The most distinctive feature of this site is an arginine. It stands in a loop beside an exposed strand, and an aromatic binder side chain can lie flat against it while a polar group reaches its charge. The target is the histone deacetylase complex subunit SAP18 from Schistocerca, and the binder is a nanobody. Everything reported here is calculated: structures come from a prediction model, and its interface score, not a laboratory assay, decides whether a variant counts as better or worse.

Target sequence: MATSCTELCDSWSSSDGQQQTRVDREKTCPMLIRVFPSEGRHHSLAYYQDGQTPVSELHLYSWMDATLDELSKCVARLMPDVASEGTHLVFARVFPDKRPECEPGSYAMKEVGVVCCGVAGLDDGKTLAQAKFCPGDFLDVAVLPGRRPRYSY

Starting nanobody: QVQLVESGGGLAKPGGSLRLSCVATGTISDDNAMGWYRQAPGKDRELVAEIMSNGRTDYADSVKGRFTISRDDAKNAVYLQMSDLKSEDTAVYYCNINQWDVTGGSYSQYSYWGQGTRVTVSS

Folding the sequences together gives this model.
Amino acid sequence: MATSCTELCDSWSSSDGQQQTRVDREKTCPMLIRVFPSEGRHHSLAYYQDGQTPVSELHLYSWMDATLDELSKCVARLMPDVASEGTHLVFARVFPDKRPECEPGSYAMKEVGVVCCGVAGLDDGKTLAQAKFCPGDFLDVAVLPGRRPRYSY
Amino acid sequence: QVQLVESGGGLAKPGGSLRLSCVATGTISDDNAMGWYRQAPGKDRELVAEIMSNGRTDYADSVKGRFTISRDDAKNAVYLQMSDLKSEDTAVYYCNINQWDVTGGSYSQYSYWGQGTRVTVSS
Repeated sequence: MATSCTELCDSWSSSDGQQQTRVDREKTCPMLIRVFPSEGRHHSLAYYQDGQTPVSELHLYSWMDATLDELSKCVARLMPDVASEGTHLVFARVFPDKRPECEPGSYAMKEVGVVCCGVAGLDDGKTLAQAKFCPGDFLDVAVLPGRRPRYSY
Repeated sequence: QVQLVESGGGLAKPGGSLRLSCVATGTISDDNAMGWYRQAPGKDRELVAEIMSNGRTDYADSVKGRFTISRDDAKNAVYLQMSDLKSEDTAVYYCNINQWDVTGGSYSQYSYWGQGTRVTVSS
């Protein structure tokens, strides 16, 4: 249940290397973000083939200026047994692989940042826009018990 | 880029054997998993067997003990030895490679699929 995030409606079409697209959240519908958590590692891309997605799915509603810290708190509210202090949430963007040699409907995945629940970290302020997230992309979230706060950017 | 070509499908009787082969051409990363998935009519594509570049394997419960996956890195090939075939093994079998790169501290993953080879098991 995504009660901590508002409903989404979005026509976002571009990802830029530029910072900042500020969003007037009072005048812009939030977008649906489909999030697929996985314990210990990210899902294989095979789970995203032929219109399929992994079985465990969360629905978050937010905006392109949402930070990974903000999204991690939404995930924690939806998965309270998993998001104890010290748990690392490793966010990866899952997006269509549009290279001409790829099978239509294929996806690629790139990690965009790591948030440690309850602990400040370097990626906390990174926005979906900075991660080059596009409406219709998925987020795959690897859930690690956190001994190794490894991620890099 | 990576292209995958499967071979070895066909018709078999229950209890019989087939060997599927798949050869990958193009740029293959050091970190990858090659494997076989299958799709029966009206069903979702499901994992059959997967073998990682480090040799680790994973099998669907329905094929454990009957199917064996192996790879030949010199040829960039993956093989599925299918024994004790059953009618429920009838499907189109797809070769797959998932490649990932963790160098530079960034994780990425890319997936490529073959066109499929049909396996039919009928009495």

Residues are numbered sequentially along each chain, not by an antibody scheme. The arginine is target Arg99. In the starting model, binder Tyr110 and Tyr112, both in CDR3, lie against it, and Tyr112 also hydrogen-bonds to it. CDR3 runs along the target strand Ala108 to Glu111, where the backbones of binder Tyr107 and Gln109 pair with those of Glu111 and Met109. The Gln109 side chain hydrogen-bonds to the backbone of target His43 and Leu45, and Asn98 hydrogen-bonds to Ser44. From the framework, binder Arg45 forms a salt bridge with target Asp50, while Tyr37 and Trp113 cover Ala46. Each variant below is compared with the reference, meaning the best design so far.

## Variant 1: A33V

The CDR1 mutation A33V ranks better than the starting design and becomes the reference. Neither Ala33 nor Val33 has a steady contact with the target, so the effect is not a direct one. The changes appear elsewhere: binder Trp100 now rests against target His42 and Met109, while Asp44 loses Gln52 and Tyr107 loses His42. Valine is larger and more hydrophobic than alanine, and may support the neighbouring loops better, though the contacts do not prove it.

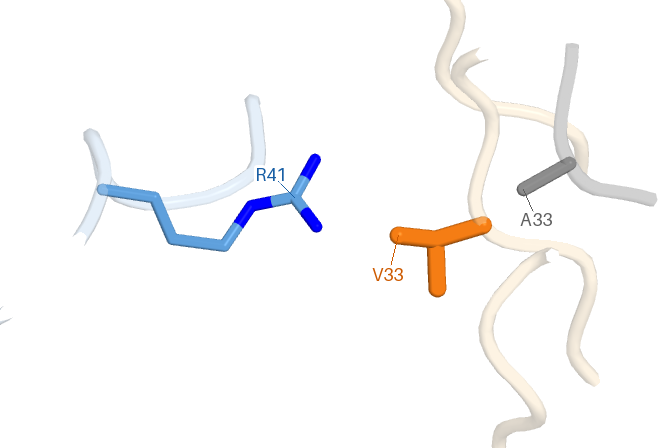
A33V in close-up, with the old side chain in gray, the new one in orange and target Arg41 in blue. Each close-up shows one of several predicted models, with close polar atoms joined by dashes; a bond that most other predictions lack is treated as absent in the text.

## Variant 2: D31M/Y110R

D31M in CDR1 and Y110R in CDR3 together rank far worse, and the reference stays. Asp31 has no steady contact to lose, whereas Tyr110 lies against target Arg99 and Ala108. With both mutations the model finds no placement it trusts, so there are no new contacts to read. A likely contributor is charge: Arg110 would bring a second positive group to Arg99 in place of an aromatic ring. The pair was not separated, so D31M may share the blame.

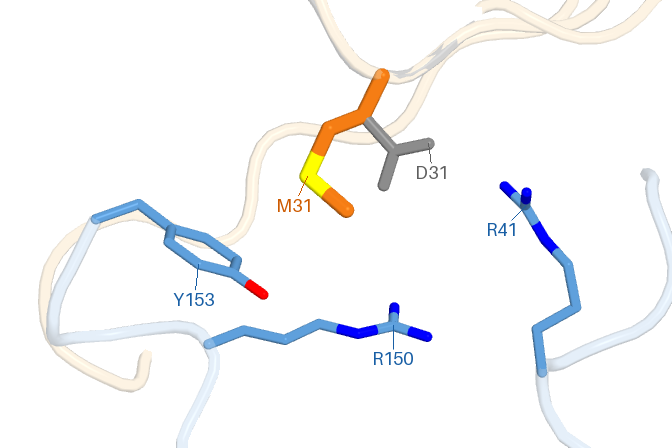
D31M laid onto the earlier design's pose, with target Arg41, Arg150 and Tyr153.

## Variant 3: S29Y/Y107K

S29Y in CDR1 and Y107K in CDR3 together rank far better, and the variant becomes the reference. Residue 29 has no steady target contact before or after. At 107, the backbone pairing with target Glu111 survives and the side chain still lies against Glu111, although tyrosine's contact with Arg150 is gone. Lysine plausibly suits this spot because its positive charge faces an acidic residue. Elsewhere, the Asn98 side chain gains a hydrogen bond to the backbone of Ala46, and Trp113 gains contact with Ala46 and a hydrogen bond to Gln49. How much each mutation contributes is unknown.

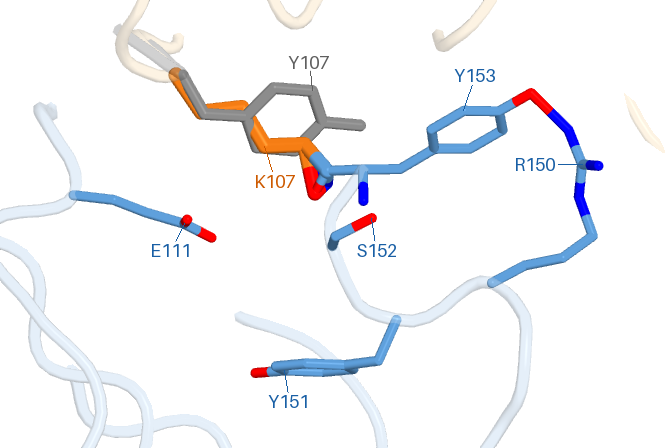
Y107K in close-up, with target Glu111, Arg150, Tyr151, Ser152 and Tyr153.

## Variant 4: N96P/Y112L

N96P and Y112L, both in CDR3, are together predicted to be strongly deleterious, and the reference stands. Asn96 only grazes target Ala46, but Tyr112 both hydrogen-bonds to Arg99 and lies against it. The variant yields no dependable pose. Leucine keeps some bulk but has no polar group for Arg99, which may explain part of the loss; the proline could matter as well, and the two are not tested apart.

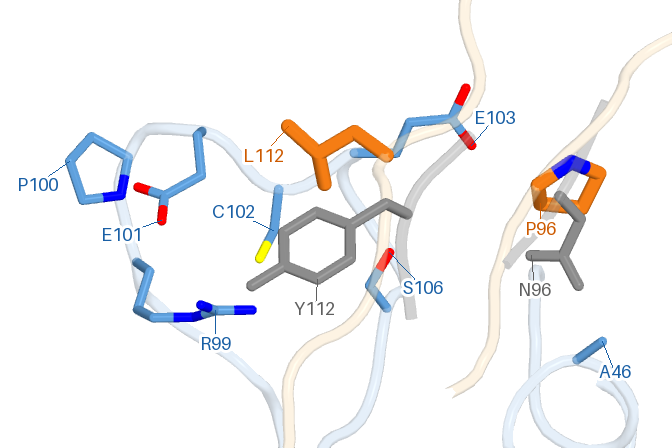
Y112L and N96P laid onto the earlier design's pose, with target Ala46, Arg99, Pro100, Glu101, Cys102, Glu103 and Ser106.

## Variant 5: N54D/S108V

With N54D in CDR2 and S108V in CDR3, predicted binding is stronger, and this variant is carried forward as the reference. Asp54, like Asn54, has no steady contact with the target. Ser108 makes only slight contact with target Met109 and Lys110; Val108 lies firmly against Lys110. A larger nonpolar side chain can cover the hydrocarbon part of a lysine, a reasonable source of the gain. One change looks unhelpful, since binder Arg56 now sits near target Arg41, which has the same charge. The benefit belongs to the pair.

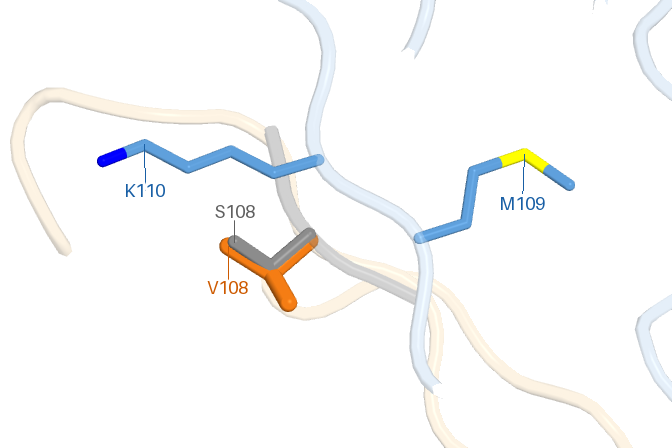
S108V in close-up, with target Met109 and Lys110.

## Variant 6: D58Y/Y112N

D58Y in CDR2 and Y112N in CDR3 together rank worse, so the reference is unchanged. Asp58 touches target Tyr47 only lightly, and Tyr58 loses even that. Asn112 has no steady contact at all, where Tyr112 had both a hydrogen bond to Arg99 and contact along it. Asparagine is polar but small and not aromatic, so it probably cannot replace tyrosine here. The share due to D58Y remains open.

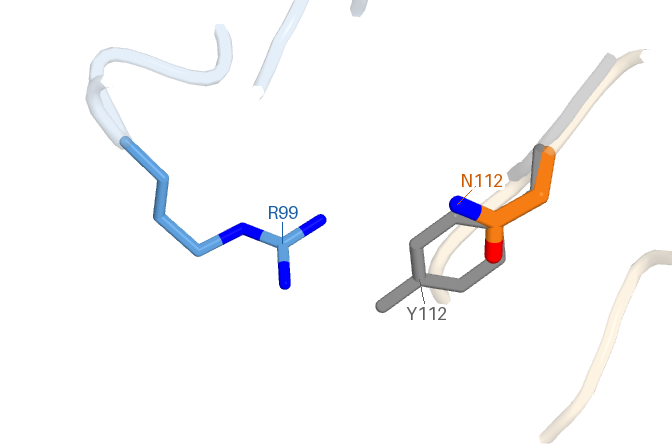
Y112N in close-up, with target Arg99.

## Variant 7: R56G/T103D

R56G in CDR2 and T103D in CDR3 make a variant that ranks worse, and it is not adopted. R56G removes the positive charge near target Arg41, which might have been expected to help. Residue 103 has no steady contact in either form, and Tyr110 even gains contact with target Asp97. The contacts therefore do not explain the result, nor do they show which mutation causes it.

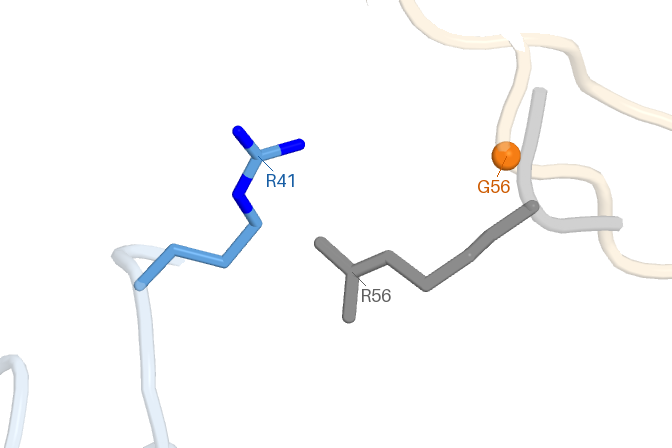
R56G in close-up, with target Arg41.

## Variant 8: E50T/Y112E

E50T in CDR2 and Y112E in CDR3 together rank far worse, leaving the reference in place. Glu50 hydrogen-bonds to target Tyr47, and Tyr112 engages Arg99 as before. Neither replacement can be assessed through contacts, because the model offers no pose worth trusting. Glu112 has the opposite charge to Arg99, yet that does not rescue the variant, perhaps because the aromatic surface is missing. The loss of Glu50 may weigh as much.

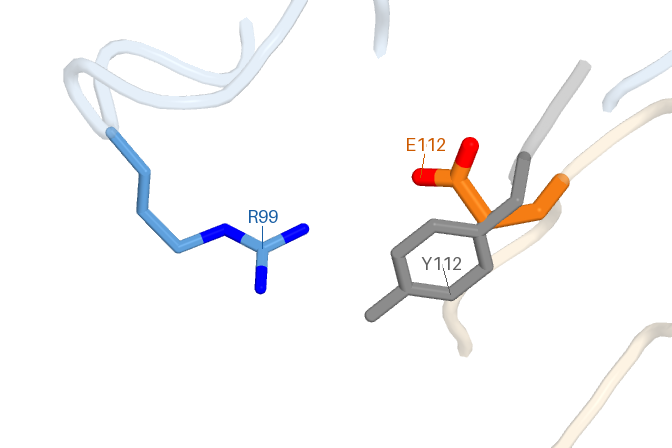
Y112E in close-up, with target Arg99.

## Variant 9: D58N/T103D

D58N in CDR2 and T103D in CDR3 together are predicted to be beneficial, and the variant becomes the reference. Asp58 only brushes target Tyr47; Asn58 hydrogen-bonds to it. Asparagine is polar without a negative charge, which may suit the tyrosine better. Asp103 again has no steady target contact, so any effect it has is indirect, and the gain cannot be assigned to D58N alone.

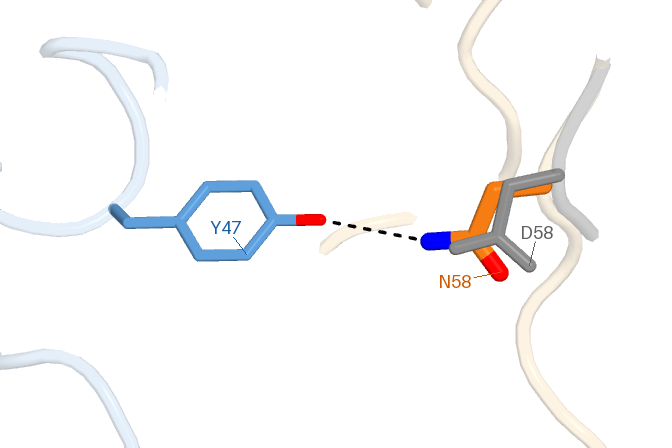
D58N in close-up, with target Tyr47.

## Variant 10: M52D/Q109I

M52D in CDR2 and Q109I in CDR3 together rank far worse, and the reference holds. Met52 lies against target Arg41, while Asp52 hardly meets it despite the opposite charge. Ile109 keeps its backbone pairing with Met109 and lies against that residue, but the side-chain hydrogen bonds to the backbone of His43 and Leu45 are gone, as is the contact with Ser44 and Leu45. Isoleucine has no polar group to make those bonds, a plausible cause of much of the drop. Gln1 also loses Glu101, and Glu50 loses Tyr47. New contacts, from Ser106 to Lys110 and from Val108 to Phe95, do not compensate.

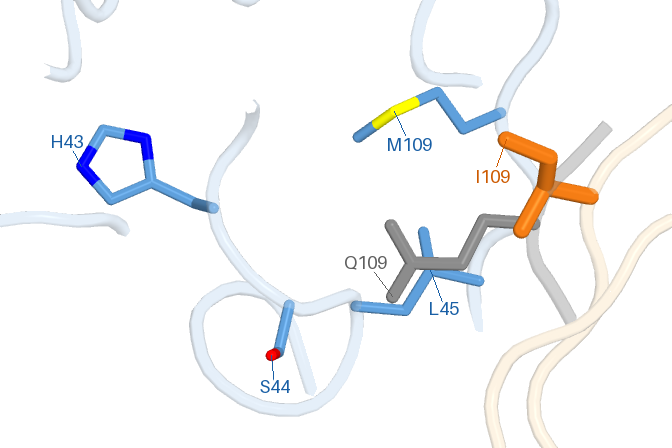
Q109I in close-up, with target His43, Ser44, Leu45 and Met109.

## Variant 11: N58V

N58V, a single CDR2 mutation, is predicted to be neutral, and the reference is kept. Val58 loses the hydrogen bond to target Tyr47 and has no steady contact in its place; Gln1 also loses Glu101. Since the ranking hardly moves, that hydrogen bond probably adds little to predicted binding in this design.

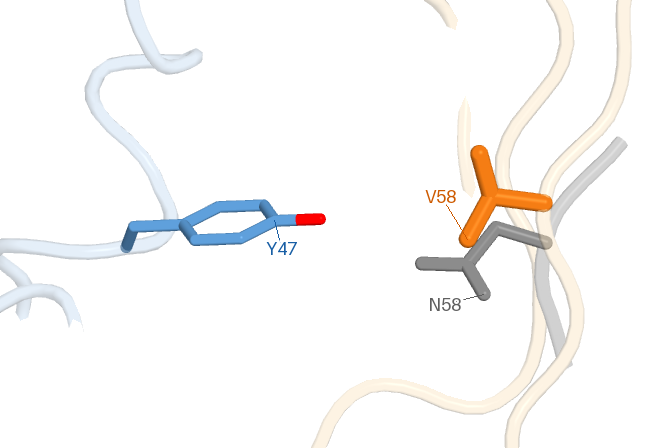
N58V in close-up, with target Tyr47.

## Variant 12: N98I/V108M

N98I and V108M, both in CDR3, together rank far worse, so the reference remains. Asn98 lies against target Ser44, and its side chain hydrogen-bonds to the backbone of Ala46. Ile98 gains contact with Leu45 and Ala46 but cannot form that bond, which may be the main cost. Met108 still covers Lys110 and adds Phe95. Tyr37 gains a hydrogen bond to Gln49 but leaves Ala46, and the backbone of Ser111 gains one to Arg99. Gln1 loses Glu101, and Glu50 loses its hydrogen bond to Tyr47. The mutations are not separated.

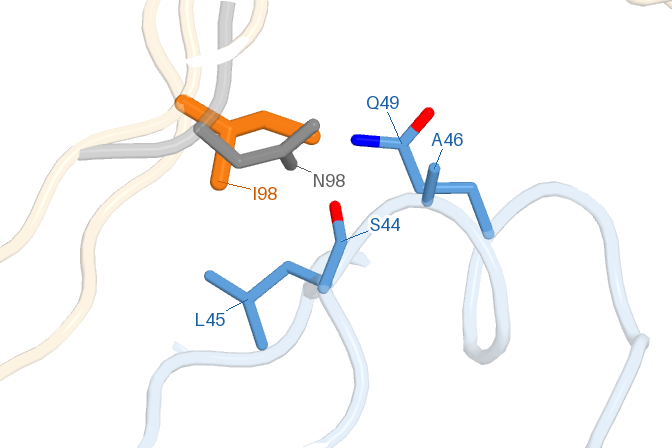
N98I in close-up, with target Ser44, Leu45, Ala46 and Gln49.

## Variant 13: V33F/E50R

V33F in CDR1 and E50R in CDR2 leave predicted binding much weaker, and the reference does not change. Val33 makes faint contact with target Ser44, while Glu50 hydrogen-bonds to Tyr47 and lies against it. No reliable pose emerges for the variant. E50R reverses a charge in a region that already contains target Arg41, so repulsion is one possible reason. The larger Phe33 could also be at fault.

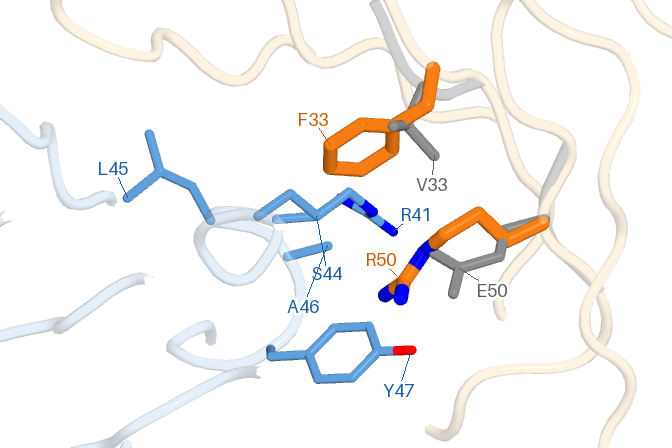
E50R and V33F laid onto the earlier design's pose, with target Arg41, Ser44, Leu45, Ala46 and Tyr47.

## Variant 14: N98S/Q109H

N98S and Q109H, a pair in CDR3, rank far worse together, and the reference stays as it is. Ser98 has only marginal contact with target Ser44 and loses the hydrogen bond to the backbone of Ala46. His109 keeps the backbone pairing with Met109 and touches Leu45, but not the side-chain hydrogen bonds to the backbone of His43 and Leu45. Both new side chains are polar, so polarity alone seems insufficient; size and shape probably matter too. The damage spreads: Arg45 loses its salt bridge with Asp50, and Lys107 loses Glu111 entirely. Ser106 gains a hydrogen bond to Lys110.

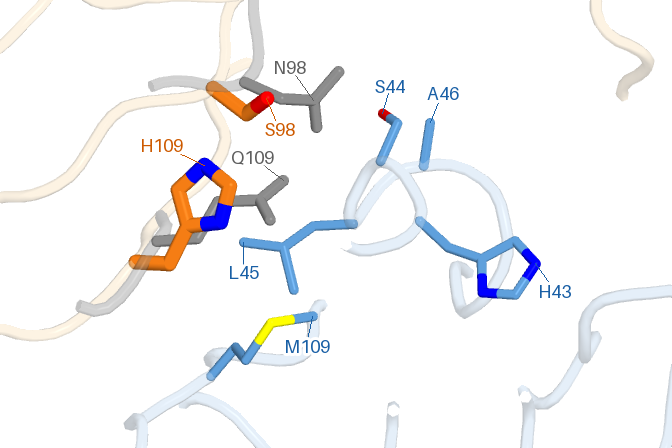
Q109H and N98S in close-up, with target His43, Ser44, Leu45, Ala46 and Met109.

## Variant 15: E50P/Y110T

E50P in CDR2 and Y110T in CDR3 together are predicted to be highly deleterious, and the reference is retained. Pro50 only skims target Ala46 and Tyr47, without the hydrogen bond Glu50 made. Tyr110 covers Asp97, Arg99 and Ala108; Thr110 has just slight contact with Leu45, Asp97 and Arg99. Threonine is too small to cover the same surface, a likely part of the loss. Contacts by Gln1, Met52 and Asn58 disappear too, while Val33 and Tyr37 gain some around Ser44, Ala46 and Gln49.

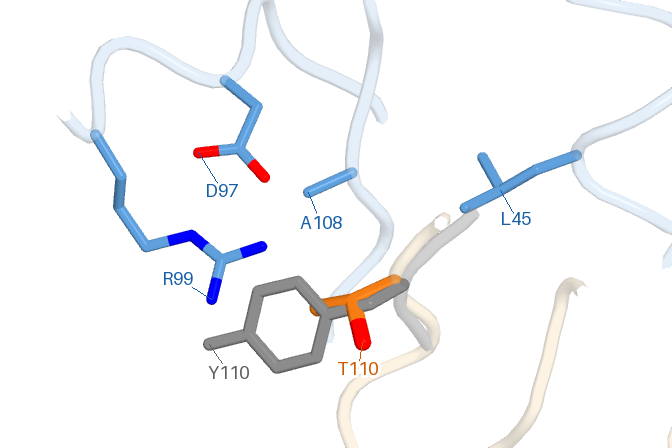
Y110T in close-up, with target Leu45, Asp97, Arg99 and Ala108.

## Variant 16: S106Y/Y110W

S106Y and Y110W, both in CDR3, together rank about level with the reference, which is not replaced. Tyr106 lies against target Lys110, which Ser106 only grazed. Trp110 covers the same Asp97, Arg99 and Ala108 as Tyr110. One large aromatic group appears to serve as well as the other here, although opposing effects of the two mutations could cancel.

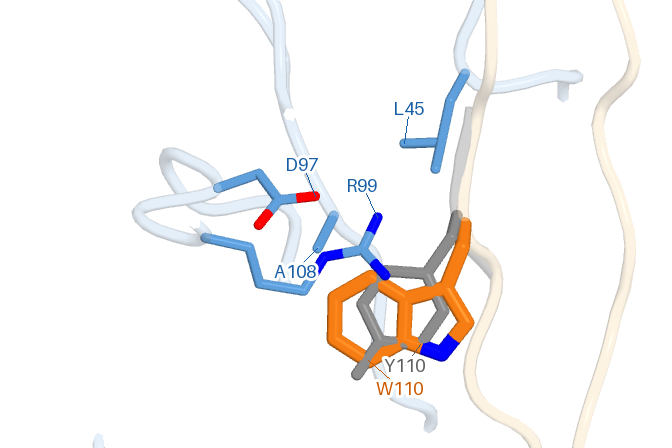
Y110W in close-up, with target Leu45, Asp97, Arg99 and Ala108.

## Final design

The best design is the variant with D58N/T103D, which also carries S29Y, A33V, N54D, Y107K and S108V. It ranks far better than the starting nanobody, and its predicted interface is confident.

Final nanobody: QVQLVESGGGLAKPGGSLRLSCVATGTIYDDNVMGWYRQAPGKDRELVAEIMSDGRTNYADSVKGRFTISRDDAKNAVYLQMSDLKSEDTAVYYCNINQWDVDGGSKVQYSYWGQGTRVTVSS

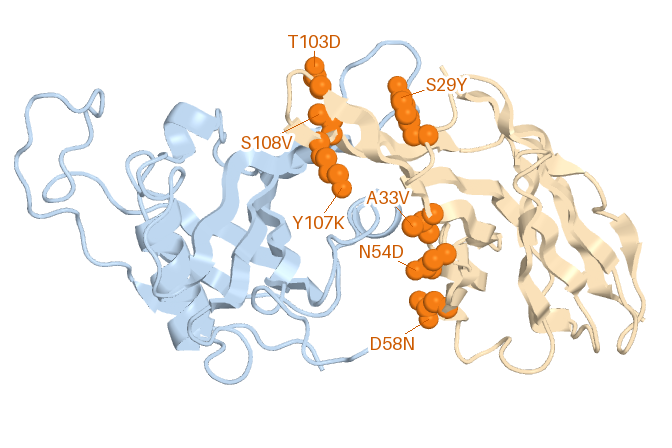
The whole final complex, with the target in pale blue, the binder in pale orange and the side chains that differ from the start as orange spheres.

## What this target wants from a binder

The predictions favor a CDR3 that pairs with the target strand through its backbone and places specific side chains on either side. Around Arg99, they favor large aromatic groups. Tyr112 is the consistent choice, since leucine, asparagine and glutamate all accompany losses; at 110, tyrosine or tryptophan appears suitable, while arginine and threonine do not. Each of these replacements was tested with a partner, so the size of its own effect is uncertain.

Near the helix, Asn98 and Gln109 use their side chains to hydrogen-bond to the target's backbone. Isoleucine at either position, serine at 98 and histidine at 109 all appear in variants that rank far worse, again in pairs. Glu50, which meets Tyr47, is best left alone on similar evidence: threonine, arginine and proline all coincide with large losses.

Along the strand, lysine at 107 suits Glu111 and valine at 108 suits Lys110, though both arrived with other mutations. Position 58 is more forgiving, since asparagine and valine rank alike. Valine at 33 is the one gain isolated to a single mutation, and it shows that a residue without steady target contact can still matter. Asp103 appears in both a worse and a better variant, so its own effect is unresolved.

What to avoid, on these predictions, is added positive charge near Arg99 or Arg41, small side chains where an aromatic ring covers Arg99, and nonpolar replacements for side chains that hydrogen-bond to the target's backbone.